Side-chain substitutions in an antibody Fv against a STAS-like domain protein

The target was a STAS-like domain-containing protein from Weeksellaceae: MIYNLMATLYIKDFSTTPGVRSRDEGPYSGEEFRNTILEPAIRESLKSGEKIKVVLDGTLGYATSFLEEVFGGIVRSFGYDNIKRLIEVVSIQRPYYIDDVNEYMNDAKNMGRAVR

The starting binder was this antibody Fv: VH: QVQLQQSDAELVKPGASVKISCKASGYTFTIYAMHWAKQKPEQGLEWIGYIEPAEGNTKYNEKFKGKATLTADKSSSTAYMQLNSLTSEDSAVYFCKRGVLGHWGQGTTLTVSS VL: DIQMTQSPASLSVSVGETVTITCRASENIDDQLAWYQQKQGKSPQLLVYAASDLADGVPSRFSGSGSGTQYSLKINSLQSEDFGSYYCQHTYTETTTFGGGTRLEIK

A model of the two together, with the target as the first chain:
């Protein structure tokens, strides 16, 4: 339950047909969403301690590489403890994406670093 | 720079309705929740509720359900709060704010007087 | 709803003194408490979030502490710009509530 909500990021507003991992592989990539939309919001969230909700519903689905780039990527950039504290992921239409995202975050935890 | 510009002070009669606006700039309006608060000098601050502008989802303090209605216009980056069936108890300064803890508008004074 | 009891309601002090303001929650709020400063005629400004984390740009003479149901804001070496009103707010539930406020006045 989010009590101090700062922002809600709907991936469908970025693209209803999100692409794959890298900008080099095509448009609406995980790299693009992470760098241009999600990480700027996280940097603001870190300053205030307020939370961000990321909503997966409303797209035609996700490549594994997209979700790993986004959610594994922010763990590698900011550290697992920060991301678990600040980010709530919502996927009501396809609840199995929550398990996928948690797996990607946990895997990245073992390789990631805290915000420098 | 994040700015929240609220509409001017209102003087209204009991039983009327009023719509207070909050125009946002300096950030992506649809991403951030817009919260509203009420302040009376003797009674301090009260949280009213929020709207998530992208989809229009709202949450209200139970005390303000039926009194306040929150809306947002994405095309103008403006959030609105309508207050209905006004009484003297509604006389206060009303703030919009980005997030629970976030940036505050300058406030809109509402005076309900016969 | 969680009630926030803030004390004192007002306080007269001199520049250079140390001030402590307290908030008691009617139930555990798990450090999800913010402190605000409000100058006359201005909007509230965030000082502390998560009970003890200073907001960006807040001077280090401000500190928050506490846990469970008991929380404090401390102002060391009070400056002339610190006079005004202070409020706590819990952020533990969707029905967030504020303390009644503390008016800090120059003696």
């Amino acid at each position: 339950m989010i009590y101090n909500l700062m922002a809600t990021l709907y991936i469908k507003d970025f693209s209803t047909t999100p692409g794959v991992r890298s900008r080099d592989e095509g448009p609406y990539s995980g790299e693009e969403f992470r760098n241009t939309i999600l990480e700027p919001a996280i940097r603001e969230s870190l300053k205030s301690g307020e939370k961000i909700k990321v909503v997966l519903d409303g797209t035609l689905g996700y490549a594994t590489s997209f979700l790993e780039e986004v959610f594994g990527g922010i763990v590698r950039s900011f550290g697992y403890d920060n991301i678990k504290r600040l980010i709530e992921v919502v996927s009501i239409q396809r609840p199995y994406y929550i398990d996928d995202v948690n797996e990607y975050m946990n895997d990245a935890k073992n390789m990631g670093r805290a915000v420098r | 720079q994040v700015q929240l510009q609220q509409s001017d002070a209102e003087l209204v009669k009991p039983g009327a309705s009023v719509k207070i606006s909050c125009k946002a700039s300096g950030y992506t309006f649809t991403i951030y929740a817009m919260h509203w608060a009420k302040q009376k000098p003797e009674q301090g601050l009260e949280w009213i509720g929020y709207i998530e502008p992208a989809e229009g989802n709202t949450k209200y303090n139970e005390k303000f359900k039926g009194k306040a209605t929150l809306t947002a216009d994405k095309s103008s980056s403006t959030a609105y709060m309508q207050l209905n069936s006004l009484t003297s108890e509604d006389s206060a300064v009303y703030f919009c704010k980005r997030g629970v803890l976030g940036h505050w508008g300058q406030g809109t004074t509402l005076t309900v007087s016969s | 709803d969680i009630q926030m009891t803030q004390s004192p309601a007002s306080l007269s002090v001199s520049v250079g003194e140390t001030v402590t303001i307290t908030c008691r929650a009617s139930e555990n709020i798990d450090d999800q408490l913010a402190w605000y400063q409000q100058k006359q005629g201005k909007s509230p400004q965030l000082l502390v979030y998560a009970a003890s984390d200073l907001a960006d740009g807040v001077p280090s003479r401000f500190s928050g502490s506490g846990s469970g149901t008991q929380y404090s804001l401390k102002i060391n070496s009070l400056q002339s710009e610190d006079f005004g009103s202070y409020y706590c707010q819990h952020t533990y539930t969707e029905t967030t509530t504020f303390g009644g406020g503390t008016r800090l006045e120059i003696k």

Antibody residues are labeled HC (heavy chain) or LC (light chain) and numbered sequentially along each chain, without an antibody numbering scheme. Unlabeled residues belong to the target. All structures and binding outcomes were computed, and none was measured.

The site centered on the target's N-terminal loop and following strand, Tyr3 to Tyr10, together with a helix end and loop spanning Glu44 to Glu50. CDR-H1 formed backbone hydrogen bonds with Met6 and Thr8, CDR-H2 reached Tyr10 and Lys12, and CDR-H3 met Glu44 and Glu50. The light chain touched Tyr3, Asn4, Lys47 and Ser48. Each mutant was built on and compared with the baseline, the best design up to that point.

HC Ile31Thr + HC Val100Thr sent predicted binding sharply downward. HC Ile31, in CDR-H1, had packed against Leu9, and HC Val100, in CDR-H3, against Asn4. Threonine keeps their branched shape but is more polar. The mutant had no reliable pose, so neither substitution could be singled out.

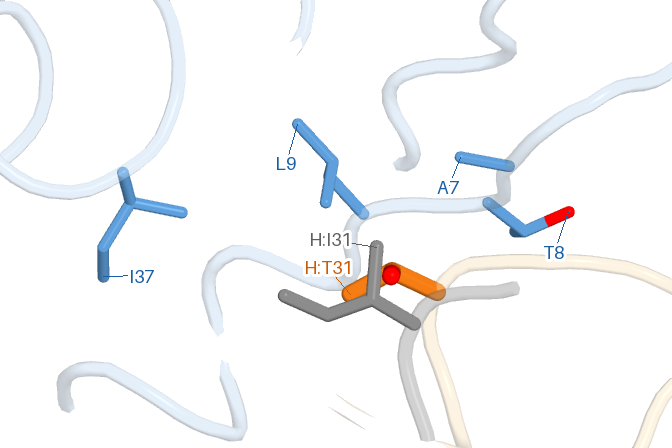
HC Ile31Thr overlaid on the baseline pose near Thr8 and Leu9, with the old side chain gray, the new one orange and target residues blue. These views use one predicted model apiece and draw its polar contacts as dashes; the text follows the consensus of the predictions, so the two can differ.

The modeled effect of HC Gly99Leu + HC Leu101Val + LC Thr93Ser was strongly detrimental, leaving no dependable complex. HC Gly99 had lain just within reach of Leu5, Met6 and Glu50, where a leucine may not have fitted. HC Leu101 had rested against Glu50, while LC Thr93 had no lasting target contact.

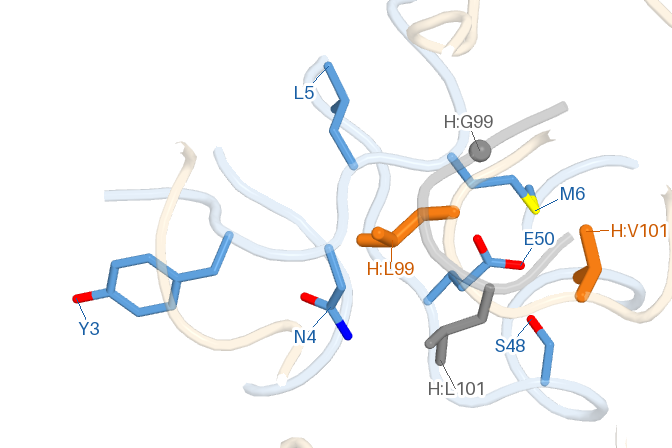
HC Gly99Leu + HC Leu101Val overlaid on the baseline pose near Leu5, Met6 and Glu50.

Predicted affinity after HC Ile31His + LC Tyr49Asp + LC Thr91Glu stood far below the baseline, and the pose was uncertain. The original side chains had packed against Leu9, against Lys47 and Ser48, and against Asn4, respectively. Placing a polar ring and two acids there plausibly sacrificed packing and added charges that were costly to bury.

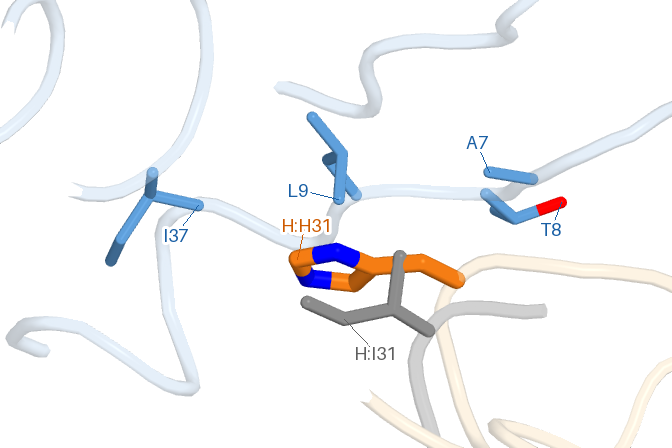
HC Ile31His overlaid on the baseline pose near Ala7, Thr8 and Leu9.

When HC Thr30Asn + HC Leu101Gly was introduced, the complex was predicted to be tighter, and this mutant became the baseline. HC position 30 only grazed Thr8, before and after. HC Gly101 gave up the leucine's packing and backbone hydrogen bond with Glu50. The pose shifted, bringing HC Tyr32 against Glu50, HC Val100 against Leu5 and LC Asp56 against Lys47, while CDR-H1 lost hydrogen bonds to Met6 and Glu44. These trades did not clearly explain the gain.

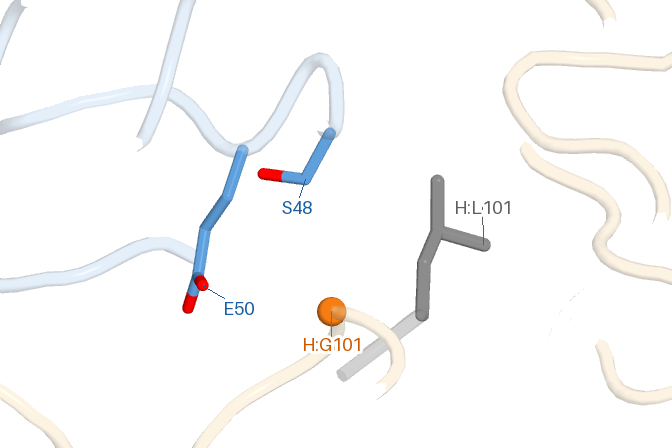
HC Leu101Gly beside Ser48 and Glu50.

With HC Tyr32Leu + HC Gly99Trp + LC Tyr49Asp, predicted binding fell steeply and no trustworthy pose emerged. Two aromatic rings were lost, that of HC Tyr32 against Ala7 and Glu50 and that of LC Tyr49 against Ser48 and Gly49. The tryptophan may also have crowded CDR-H3 near Glu50.

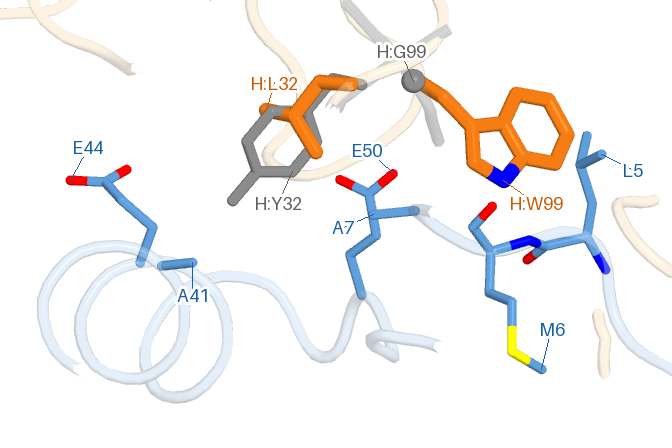
HC Tyr32Leu + HC Gly99Trp overlaid on the baseline pose near Ala7, Glu44 and Glu50.

The effect of HC Asn30Leu + HC Gly101Ala + LC Asp30Leu on computed binding was very unfavorable. The two heavy-chain residues had made only glancing contacts, and LC Asp30 had rested on Ile2. Leucine might seem a natural partner for that isoleucine, yet the complex could not be placed reliably. The old contacts offered no clear reason.

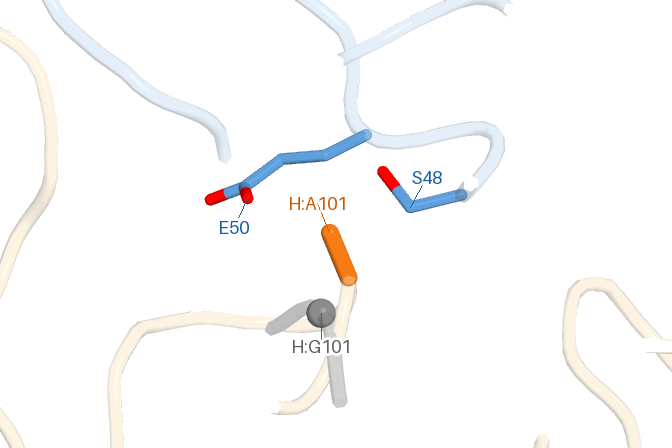
HC Gly101Ala overlaid on the baseline pose near Ser48 and Glu50.

HC Gly99Arg + HC Gly101Asn + LC Thr91Gly left predicted affinity well short of the baseline, without a settled pose. Arginine could in principle pair with nearby Glu50, but this was another large residue replacing HC Gly99, suggesting that space mattered more than charge. Glycine might also have loosened CDR-L3, where LC Thr91 had shared a backbone hydrogen bond with Leu5.

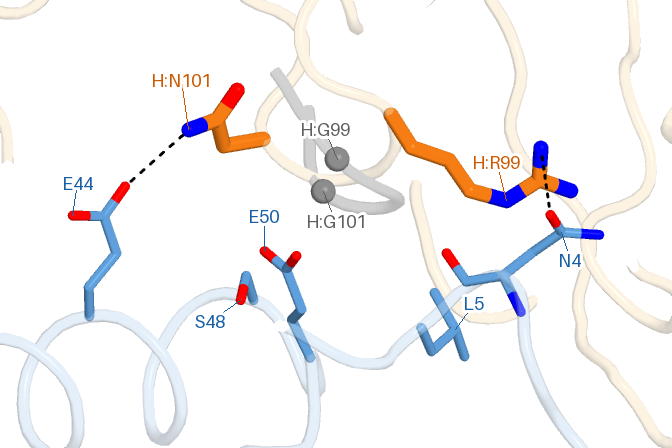
HC Gly99Arg + HC Gly101Asn near Glu44, Ser48 and Glu50.

Introducing HC Ile31Gln + LC Gln32Gly + LC Tyr49Gln made the modeled complex much weaker and its geometry uncertain. Each substitution removed or reshaped a packing surface: HC Ile31 on Leu9, LC Gln32 on Asn4, and LC Tyr49 on Ser48 and Gly49. Flexible, polar glutamine was probably a poor stand-in for a branched hydrocarbon or a flat ring.

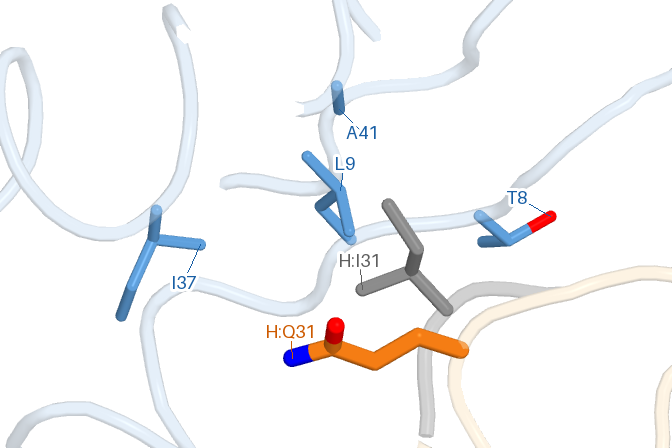
HC Ile31Gln near Thr8, Leu9 and Ile37.

For HC Glu52Leu + LC Thr96Ser, the direction of predicted binding was steeply down, with no credible pose. HC Glu52, in CDR-H2, had only brushed Thr8 and Tyr10, although leucine would be unable to hydrogen-bond with their hydroxyls. LC Thr96 had packed against Leu5, so losing its methyl group may have loosened that fit.

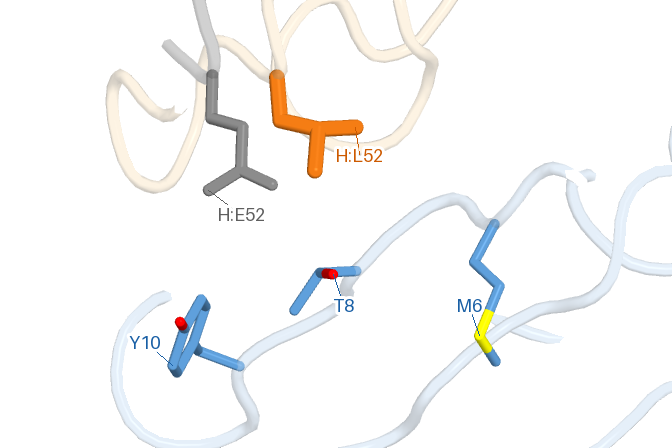
HC Glu52Leu near Met6, Thr8 and Tyr10.

The predicted effect of HC Val100Thr + HC Gly101Val + LC Thr93Lys was favorable, and the mutant became the baseline. HC Thr100 kept its backbone hydrogen bond to Glu50, added a second through its hydroxyl, and packed against Asn4 instead of Leu5. HC Val101 turned glancing contacts into packing on Ser48 and Glu50 and restored a backbone bond to Glu50. LC Lys93 gained a backbone bond to Asn4. As the pose shifted, HC Tyr32 left Glu50 and returned to Met6 and Glu44.

A fuller set of hydrogen bonds around Glu50 was a plausible cause, though no substitution was tested alone. HC Thr100 and HC Val101 had each appeared in an earlier losing mutant, showing that a poor combination does not condemn all its members.

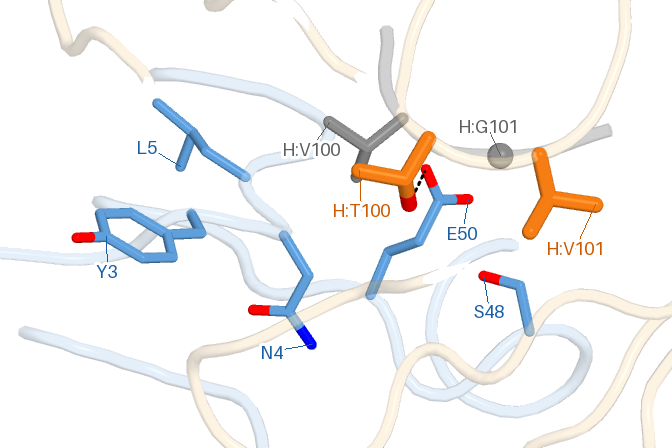
HC Val100Thr + HC Gly101Val near Asn4, Ser48 and Glu50.

After HC Ile31Ala + HC Glu55Gln, expected affinity lay far below the baseline, and the binding mode was unresolved. Alanine offered less surface to Leu9, and neutral glutamine could not keep the salt bridge between HC Glu55 and Lys12. Either loss could have been responsible.

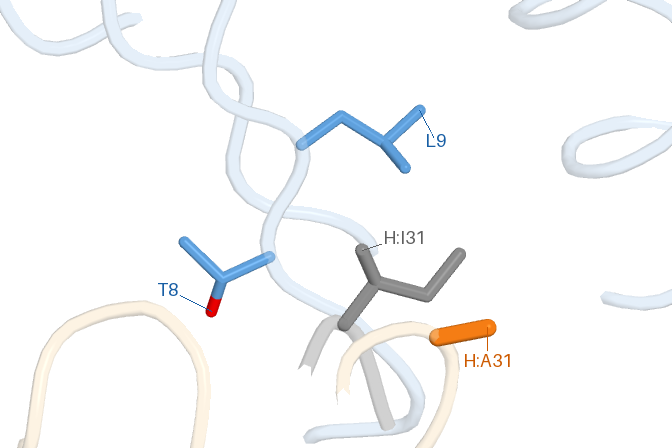
HC Ile31Ala overlaid on the baseline pose near Thr8 and Leu9.

With HC Tyr32Trp + LC Lys93Arg in place, the complex was predicted to be far weaker and lacked a reliable pose. HC Tyr32 had fitted against Met6 and Ala7 while hydrogen-bonding to Glu44, and the larger indole may not have suited that space. LC Lys93 had bonded to Asn4 through its backbone, which arginine could in principle retain.

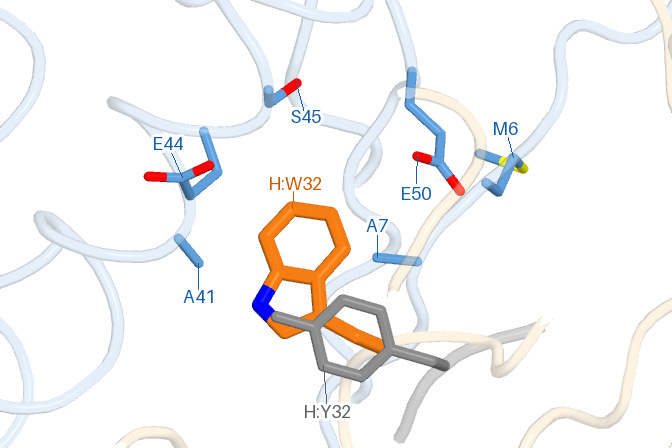
HC Tyr32Trp near Met6, Ala7 and Glu44.

HC Tyr32Phe + HC Ala33Asp + HC Asn57Phe moved predicted binding in neither direction, and the baseline was kept. HC Phe32 lost the hydrogen bond to Glu44 but packed against Met6, Ala7, Ala41 and Glu44, suggesting that the ring mattered more than its hydroxyl. HC Asp33 kept the backbone bond to Met6 and packed there instead of on Leu5. HC Phe57 made no stable contact. Gains at Thr8 and Tyr10 apparently offset losses along the N-terminal loop.

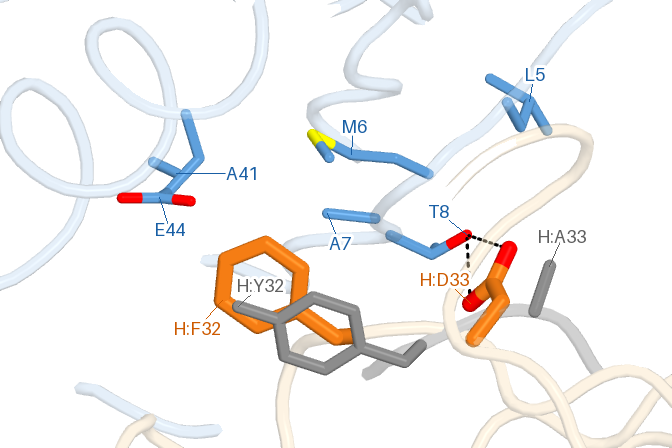
HC Tyr32Phe + HC Ala33Asp near Met6, Ala7, Ala41 and Glu44.

The modeled effect of HC Ala33Tyr + HC Asn57Asp + LC Ala50Trp was beneficial, making this mutant the baseline. Where the alanine had packed only on Leu5, HC Tyr33 lay along Leu5 to Thr8, kept the Met6 backbone bond and added a hydrogen bond to Thr8. LC Ala50 had scarcely reached Lys47, whereas LC Trp50 packed against Gly49, Arg85 and Leu86 and bonded to the Gly49 backbone. HC Asp57 had no steady contact. The pose shifted, and HC Tyr32 lost its Glu44 bond. The two new rings probably helped by covering unused surface, but their contributions were not separated.

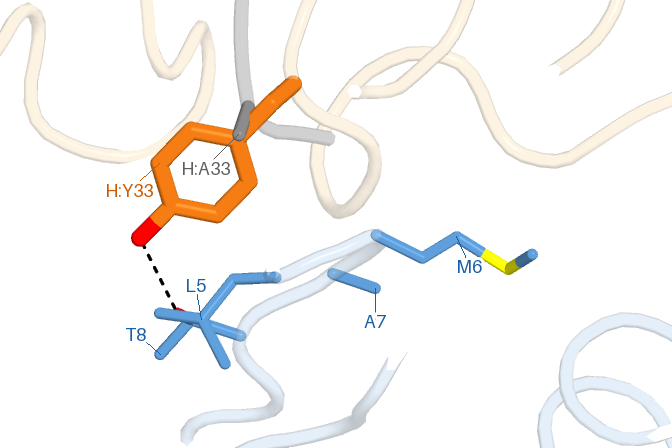
HC Ala33Tyr alongside Leu5, Met6, Ala7 and Thr8.

Predicted affinity after HC Tyr33Leu + HC Gly102Arg + LC Tyr49Ser stood far below the baseline. HC Leu33 retained contacts from Leu5 to Ala7 but lost its packing and hydrogen bond with Thr8. LC Ser49 held only Ser48, where the tyrosine had spanned Leu46 to Gly49, and LC Trp50 lost Leu86. HC Arg102 formed a new salt bridge with Glu44, which apparently could not repay the loss of two rings.

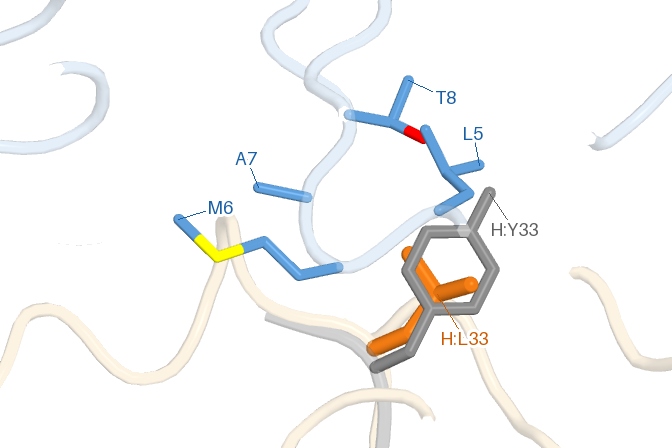
HC Tyr33Leu alongside Leu5, Met6, Ala7 and Thr8.

The best design was therefore the one produced by HC Ala33Tyr + HC Asn57Asp + LC Ala50Trp, which also carried HC Thr30Asn + HC Val100Thr + HC Leu101Val + LC Thr93Lys relative to the start. It was predicted to bind far better than the starting Fv, with a confidently modeled interface.

Its sequence was: VH: QVQLQQSDAELVKPGASVKISCKASGYTFNIYYMHWAKQKPEQGLEWIGYIEPAEGDTKYNEKFKGKATLTADKSSSTAYMQLNSLTSEDSAVYFCKRGTVGHWGQGTTLTVSS VL: DIQMTQSPASLSVSVGETVTITCRASENIDDQLAWYQQKQGKSPQLLVYWASDLADGVPSRFSGSGSGTQYSLKINSLQSEDFGSYYCQHTYKETTTFGGGTRLEIK

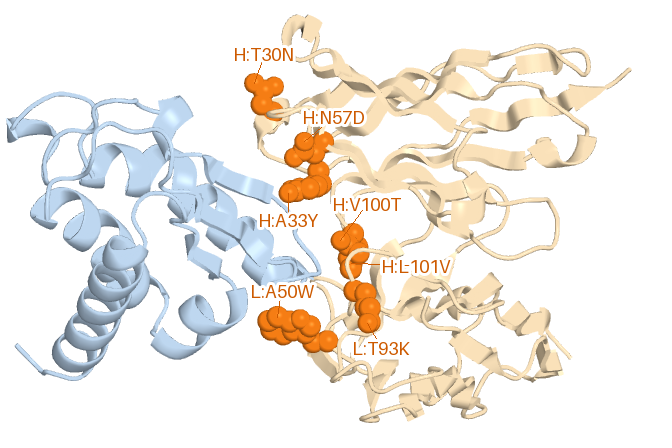
The final complex, with the target pale blue, the binder pale orange and side chains differing from the start shown as orange spheres.

Overall, the predictions favored a binder that held both the target's Leu5 to Tyr10 stretch and its loop around Glu50. For the first, they favored isoleucine at HC 31 against Leu9, a six-membered aromatic ring at HC 32, and tyrosine at HC 33 reaching Thr8. For the second, they favored small, branched threonine and valine at HC 100 and HC 101, hydrogen-bonded to Glu50, with LC Tyr49 and LC Trp50 covering the neighboring backbone and reaching Arg85 and Leu86. Salt bridges from HC Glu55 to Lys12 and from HC Arg98 to Glu44 completed the interface.

The predictions argued against bulky residues at HC 99, replacing HC Ile31, and exchanging LC Tyr49 for a smaller polar or acidic residue. Because every mutant combined substitutions, these preferences remained inferences from groups of changes.